# Shaping a minibinder for thiamine phosphate synthase

The target is thiamine phosphate synthase from Eubacteriales, an enzyme of vitamin B1 biosynthesis.

Target sequence: MTMSTFKHIAISNRHLCGVPLPEQLRHLRGPVDMLILREKDLSPDRYRQLALRAQPVCQETGIQLICHTFVQIAEEIGCRSIHLPFPQFWKQRKTLGPFSTVGVSVHSIEEALRAQQAGANYVIASNIFATSCKEGLPGRGLSFLREMCRQTSLSVYALGGITDQNEGFIRQTGADGACRMSDYMR

Starting binder, 90 residues: GDEDDEFNKGFSPEIKAEKRAIRAKMIALDNDFFDRFRVILKAVGAQAKAEGLSPAETKALAKESLRPLDEEFTAGWRPLHKQVKEVEAQ

Predicted complex (target, then binder):
């Protein structure tokens, strides 16, 4: 019997870093298994440039690079891992064969089940702990995460307000990993 | 946007305004870097073709050709980030 190891996922945001992102990636503190190169403000051409700089650093440090949104760019640079918001994933689901790792951001159990049916490898369940930046939007809470883990066979990673102090609660839900942005980028 | 939300989360409106002004300078530095990065890589590609460089030789040429730009970018970026941290400490 093989026990899976809880995964730690860094989500990039270069504007939080005190050094350029490639240098930041070389010196991340704590456990990190994967990097989702998010950078939502970049045009496709600039995303390509940043991805080309991040890719060798991830190789050198043993971090799995996961491109976000830009399927064609991921293919062009030979990155076999892609993460998509659910609407985009659903639209493009039949063209993702080149990827060995496909991740999907989901906001409901229904989306997670659809992602599973369409061949996704993992899902990210967002907004687990309440944050102040999304006023008027309730936190999803641990019960949502626990139910997703019960109803799907996918790897489930949690995102939103996760710290060293509350990660233990994430593990207790059966989630397979946790994502953080600020802890890795600041 | 989402990036602005994470950058400004947890701060007063006055602090947010100051941080946005600094972020605008960080974005300008990004833009300059990306434009120059593209030009340098194009030149590396042309040289690699002209000299028949192997993939490994081309990668090494790219790394060396980009080093001055990377150093310049880092020198500009660190003070801007320091300014952000100083504003956050108010």
């Amino acid at each position: 019997m093989t026990m899976s190891t809880f995964k730690h996922i860094a989500i990039s945001n270069r504007h939080l870093c005190g050094v350029p992102l490639p240098e930041q990636l070389r010196h991340l503190r704590g456990p990190v298994d994967m990097l989702i190169l998010r950078e939502k403000d970049l045009s496709p051409d600039r995303y390509r440039q940043l991805a080309l700089r991040a890719q060798p650093v991830c190789q050198e440090t043993g971090i799995q690079l996961i491109c976000h949104t830009f399927v064609q760019i991921a293919e062009e640079i030979g990155c076999r891992s892609i993460h998509l918001p659910f609407p985009q994933f659903w639209k493009q689901r039949k063209t993702l064969g080149p990827f060995s790792t496909v991740g999907v951001s989901v906001h409901s159990i229904e989306e997670a089940l659809r992602a599973q049916q369409a061949g996704a490898n993992y899902v990210i369940a967002s907004n687990i702990f309440a944050t102040s930046c999304k006023e008027g939007l309730p936190g999803r809470g641990l019960s949502f995460l626990r139910e997703m883990c019960r109803q799907t066979s996918l790897s489930v990673y949690a995102l939103g307000g996760i710290t060293d102090q509350n990660e233990g609660f994430i593990r207790q839900t059966g989630a397979d990993g946790a994502c953080r942005m600020s802890d890795y980028m600041r | 946007g989402d990036e602005d939300d994470e950058f400004n989360k947890g701060f007063s409106p006055e602090i947010k305004a100051e941080k946005r002004a600094i972020r605008a300078k960080m974005i300008a530095l990004d833009n300059d870097f990306f434009d120059r990065f593209r030009v340098i890589l194009k030149a590396v590609g042309a040289q690699a073709k002209a000299e028949g460089l192997s993939p490994a030789e081309t990668k090494a040429l790219a790394k060396e050709s980009l080093r001055p730009l990377d150093e310049e970018f880092t020198a500009g970026w660190r003070p801007l980030h320091k300014q952000v941290k100083e504003v956050e400490a108010q």

The target site combines the stretch from Asn13 to Pro20, a helix bearing Arg46, Gln49 and Arg53, and nearby Met181 and Arg186. The binder meets it with two helices and an N-terminal loop. All structures here are computed, so every effect on binding is a prediction.

Each step makes swaps in the current lead, the best binder so far.

## Step 1

Problem: What does swapping Asn31 to Leu in helix 1 do?

Solution: It is predicted to weaken binding. Leucine still rests against target Arg46 but loses asparagine's hydrogen bond to it, a likely cause. The starting design stays.

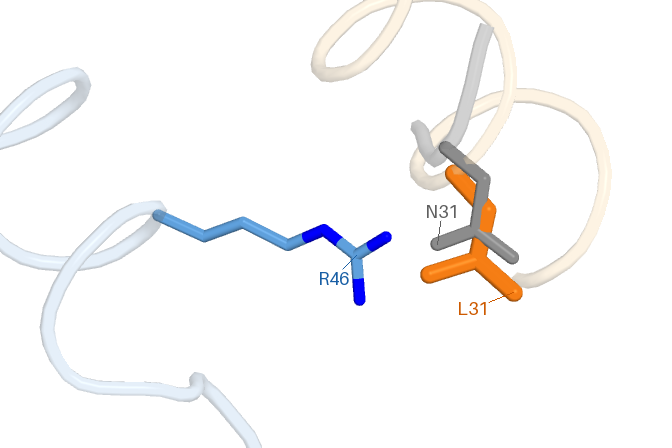
Asn31 to Leu beside target Arg46, with the old side chain gray, the new one orange and the target blue. Only one of the repeated predictions is pictured each time, with dashes for its possible hydrogen bonds; the text goes by what most predictions agree on, which may be fewer bonds.

## Step 2

Problem: How do Glu6 to Leu, Phe37 to Thr, Trp77 to Tyr and Arg78 to Phe fare together?

Solution: They are expected to reduce affinity and are dropped. The variant's placement is uncertain, but shrinking Phe37 and Trp77 may sacrifice packing against target Gln49, Arg53, His15 and Val19.

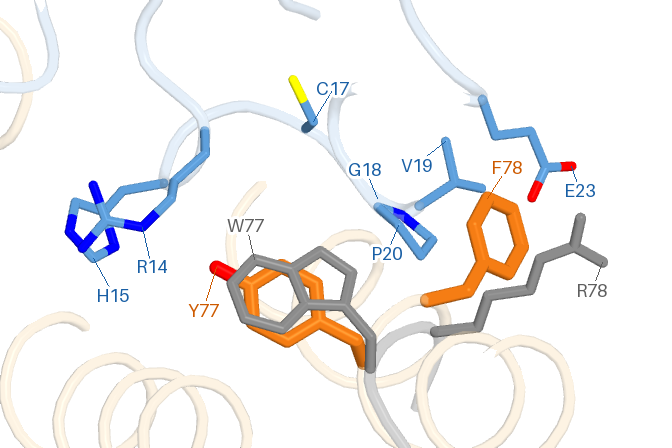
Trp77 to Tyr and Arg78 to Phe near target His15, Cys17 and Val19.

## Step 3

Problem: What follows from Glu6 to Tyr, Arg23 to Pro, Phe34 to Glu and Asp70 to Ile?

Solution: The set is predicted to diminish binding sharply and is discarded. No reliable complex emerges. Proline may distort helix 1, and glutamate probably cannot replace Phe34's packing against target Leu42, Arg46 and Gln49.

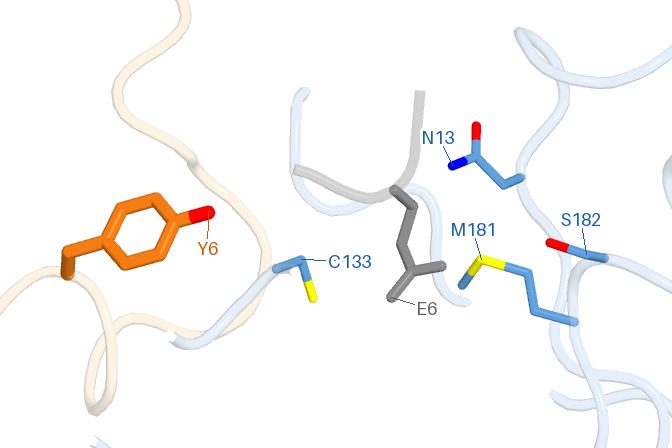
Glu6 to Tyr, overlaid on the earlier pose, near target Asn13 and Met181.

## Step 4

Problem: In helix 2, what comes of Phe73 to Leu and Trp77 to Asn?

Solution: The pair is expected to reduce affinity greatly, so the current lead stands. The original rings cover target Pro20, His15 and Val19. Small, polar asparagine is probably a poor substitute, though the variant cannot be placed reliably.

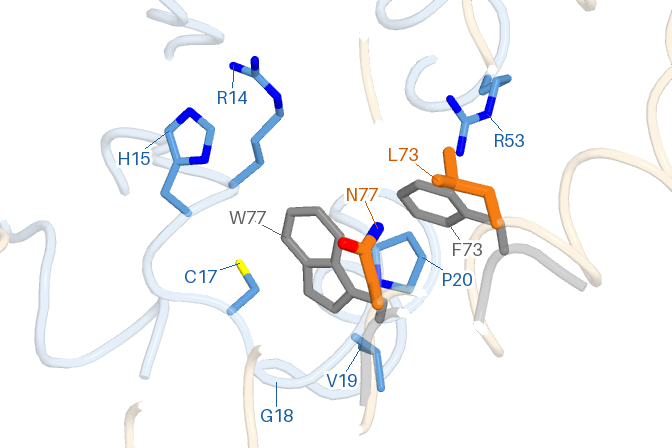
Trp77 to Asn and Phe73 to Leu near target His15, Val19 and Pro20.

## Step 5

Problem: In helix 1, what about Ile27 to Thr and Asp35 to Ile?

Solution: Predicted binding is about unchanged, and neither is kept. Ile27's contact with target His15 and Asp35's salt bridge to target Arg46 disappear. New packing elsewhere, against target Leu16 and Arg14, may compensate.

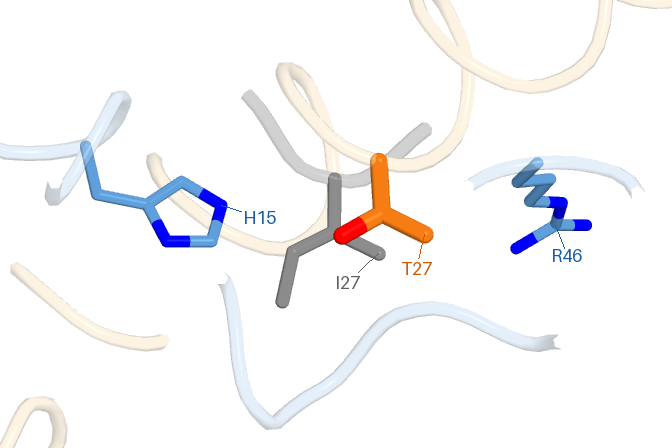
Ile27 to Thr near target His15 and Arg46.

## Step 6

Problem: What happens with Glu6 to Ala, Phe34 to Asn, Asp70 to Tyr and His81 to Leu?

Solution: They are predicted to weaken binding severely and are dropped. The modelled arrangement is doubtful. Possible costs include Phe34's packing and His81's hydrogen bond to the backbone of target Cys17.

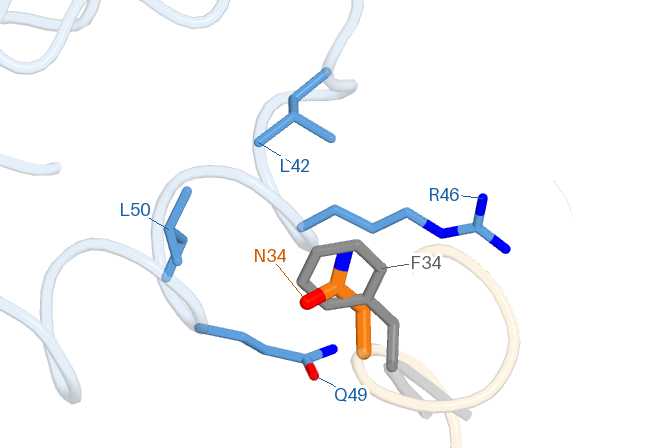
Phe34 to Asn, overlaid on the earlier pose, near target Leu42, Arg46 and Gln49.

## Step 7

Problem: What does Asp30 to Glu in helix 1 do?

Solution: It is expected to enhance affinity greatly, and the variant becomes the current lead. Glutamate keeps the salt bridge to target Arg14 and now also lies against that residue, although the hydrogen bond to target His15 is absent here. The extra methylene probably improves reach while preserving charge.

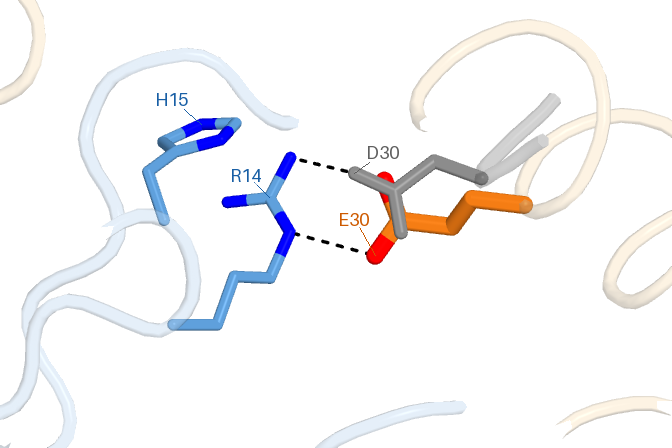
Asp30 to Glu beside target Arg14 and His15.

## Step 8

Problem: How do Asp2 to Asn, Glu6 to Lys, Phe33 to Ile and Lys85 to Asn fare?

Solution: Expected affinity stays about level, and none is adopted. Asp2's salt bridges to target Arg38 and Lys40 vanish, as does Phe33's contact with target Arg53. Removing Lys85's repulsion with target Arg186 may help offset this.

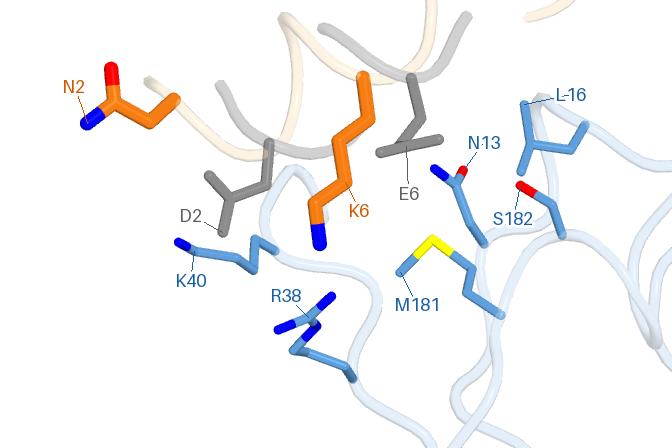
Glu6 to Lys and Asp2 to Asn near target Arg38, Lys40 and Met181.

## Step 9

Problem: What results from Phe33 to Arg and Glu88 to Lys, one in each helix?

Solution: The pair is predicted to diminish binding greatly and is rejected. There is no dependable pose, but positive charges near target Arg53 and Arg186 would plausibly be repelled.

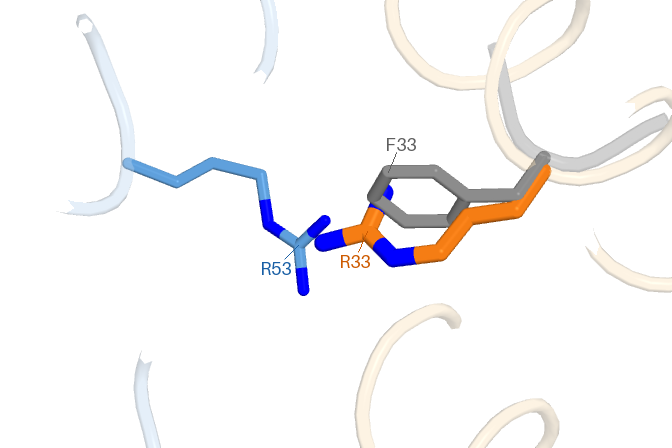
Phe33 to Arg beside target Arg53.

## Step 10

Problem: What results from Phe33 to Tyr and His81 to Met?

Solution: They are predicted to strengthen binding, and both join the current lead. Tyr33 trades packing for a hydrogen bond with target Arg53. Flexible Met81 gives up a hydrogen bond but touches target Leu16 as well as Cys17 and Gly18. Either swap could be responsible.

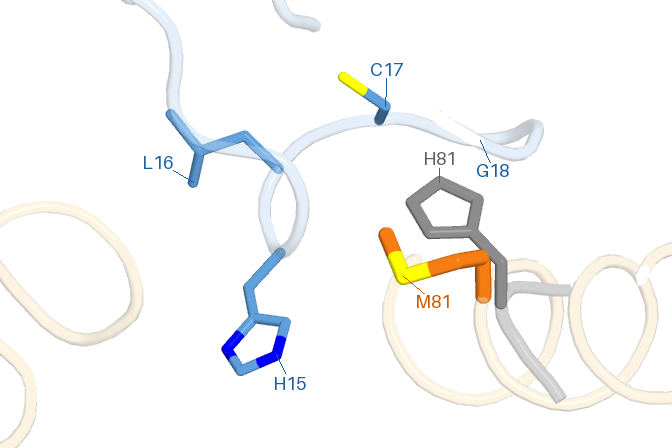
His81 to Met near target Leu16, Cys17 and Gly18.

## Step 11

Problem: What about Glu6 to Thr in the loop and Phe34 to Leu in helix 1?

Solution: This is expected to reduce affinity sharply, and neither is kept. Thr6 lacks the hydrogen bond to target Ser182, and Leu34 misses target Leu42. The smaller side chains may fill the site less well.

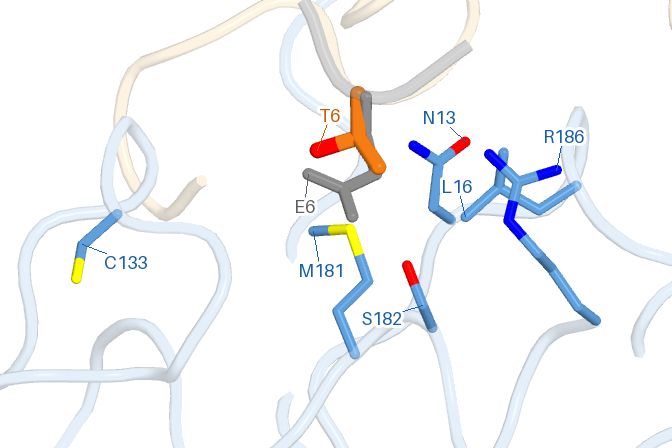
Glu6 to Thr near target Leu16, Met181 and Ser182.

## Step 12

Problem: What follows from Asp5 to Val, Tyr33 to Trp, Asp70 to Gln and Met81 to Ile?

Solution: The set is predicted to weaken binding greatly and is discarded. Its geometry is uncertain, but losing Asp70's salt bridge and Tyr33's hydrogen bond to target Arg53 could contribute.

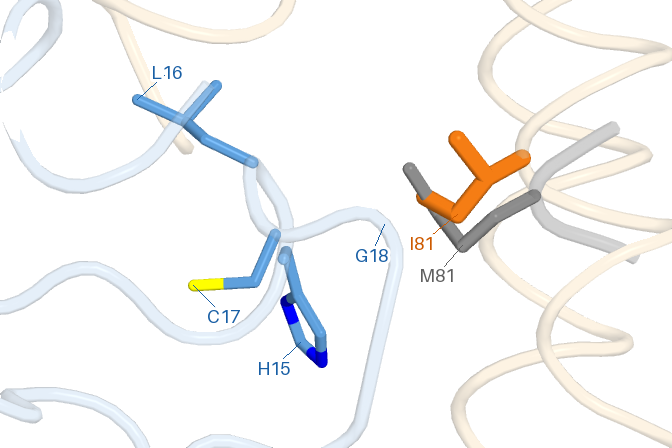
Met81 to Ile near target Leu16, Cys17 and Gly18.

## Step 13

Problem: How do the neighboring swaps Glu30 to Gln and Asn31 to Trp fare?

Solution: They are predicted to diminish binding severely, so the current lead stands. Neutral glutamine cannot form the salt bridge to target Arg14, and tryptophan may crowd target Arg46, though no trustworthy pose confirms either explanation.

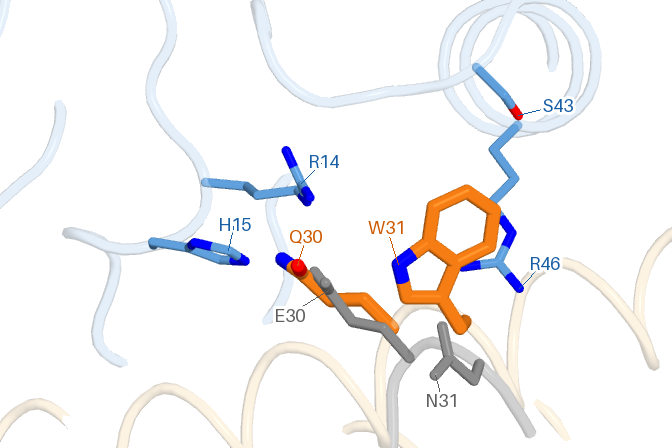
Glu30 to Gln and Asn31 to Trp, overlaid on the earlier pose, near target Arg14 and Arg46.

## Step 14

Problem: What happens with Asp5 to Phe, Asn31 to Tyr, Phe37 to Glu and Phe73 to Leu?

Solution: Predicted binding holds roughly steady, and none is adopted. Glu37 exchanges packing for a hydrogen bond to target Gln49. Tyr31 touches target Arg46 without hydrogen bonding, Leu73 still meets target Pro20, and Phe5 finds no lasting partner.

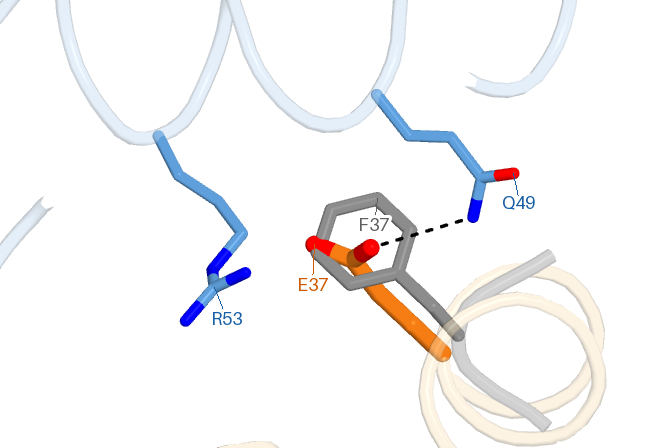
Phe37 to Glu beside target Gln49 and Arg53.

## Step 15

Problem: What does Phe7 to Leu in the loop do?

Solution: It is expected to reduce affinity and is dropped. Leucine reaches target His15 but no longer Leu16, and binder Glu6 loses its hold on target Leu16, Met181 and Ser182. The ring may brace this loop.

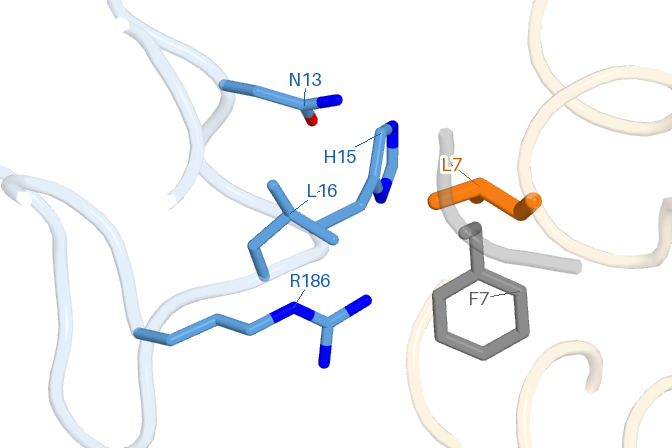
Phe7 to Leu near target His15 and Leu16.

## Step 16

Problem: What comes of Lys9 to Glu in the loop and Met81 to Phe in helix 2?

Solution: The pair is predicted to weaken binding and is rejected. Glu9 only grazes target Ser132, where lysine made firmer contact, and binder Glu30 loses a hydrogen bond it makes to target His15 in the current lead. Phe81 keeps methionine's partners, leaving its role unclear.

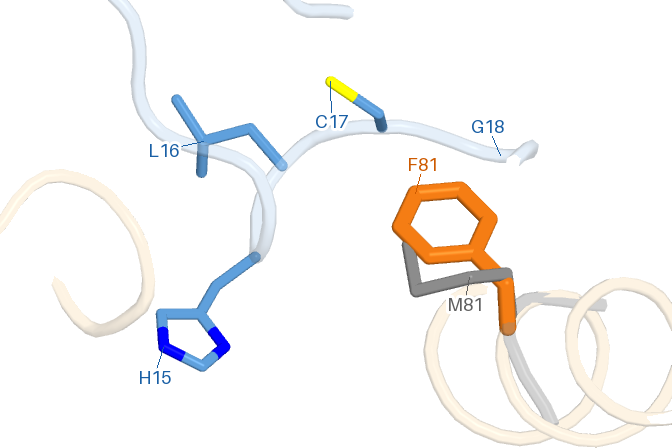
Met81 to Phe near target Leu16, Cys17 and Gly18.

## Step 17

Problem: What follows from Tyr33 to Phe, Phe37 to Glu, Arg38 to Lys and Met81 to His?

Solution: The set is predicted to boost binding and is kept. Glu37 forms a salt bridge with target Arg53 and a hydrogen bond with Gln49, replacing ring packing. Lys38 pairs with target Asp45, which arginine only brushed, despite nearby target Arg46. Restored Phe33 leans on target Arg53, and His81 hydrogen-bonds to the backbone of target Leu16. Charge pairing may explain the gain, but no swap is isolated.

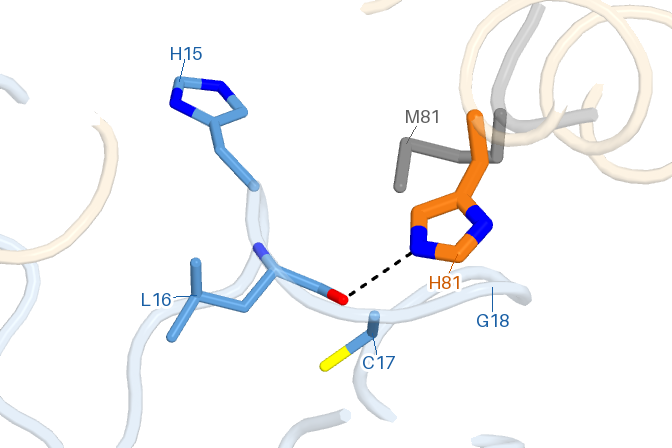
Met81 to His near target Leu16, Cys17 and Gly18.

## The resulting design

Step 17 gives the best design, with far stronger predicted binding than the start. Its net swaps are Asp30 to Glu, Phe37 to Glu and Arg38 to Lys.

Final sequence: GDEDDEFNKGFSPEIKAEKRAIRAKMIALENDFFDREKVILKAVGAQAKAEGLSPAETKALAKESLRPLDEEFTAGWRPLHKQVKEVEAQ

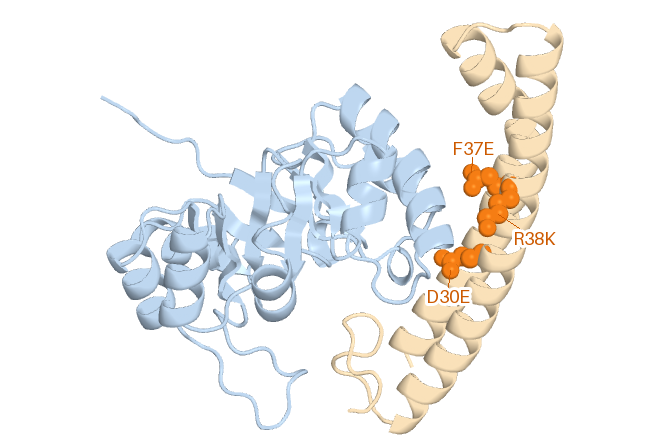
The final complex, with the target pale blue, the binder pale orange and side chains that differ from the start as orange spheres.

## What this target wants

The predictions favor acidic side chains facing the target's arginines. The clearest case is binder Glu30 against target Arg14, where length appears to matter. Binder Glu37 and Asp70 engage target Arg53, while Lys38 complements target Asp45.

They also favor aromatic packing: binder Phe7 on target His15 and Leu16, Phe34 on target Arg46 and Gln49, and Trp77 on target His15, Val19 and Pro20. Of these, only Phe7 is tested alone. Binder position 33 accommodates Phe or Tyr, and position 81 His or Met.

The predictions argue against shrinking binder residues 7, 34 or 77, or putting leucine at 31. More tentatively, since the evidence comes from combined swaps, they disfavor neutralizing 30 or 70, adding positive charge at 33 and 88, and placing proline in helix 1.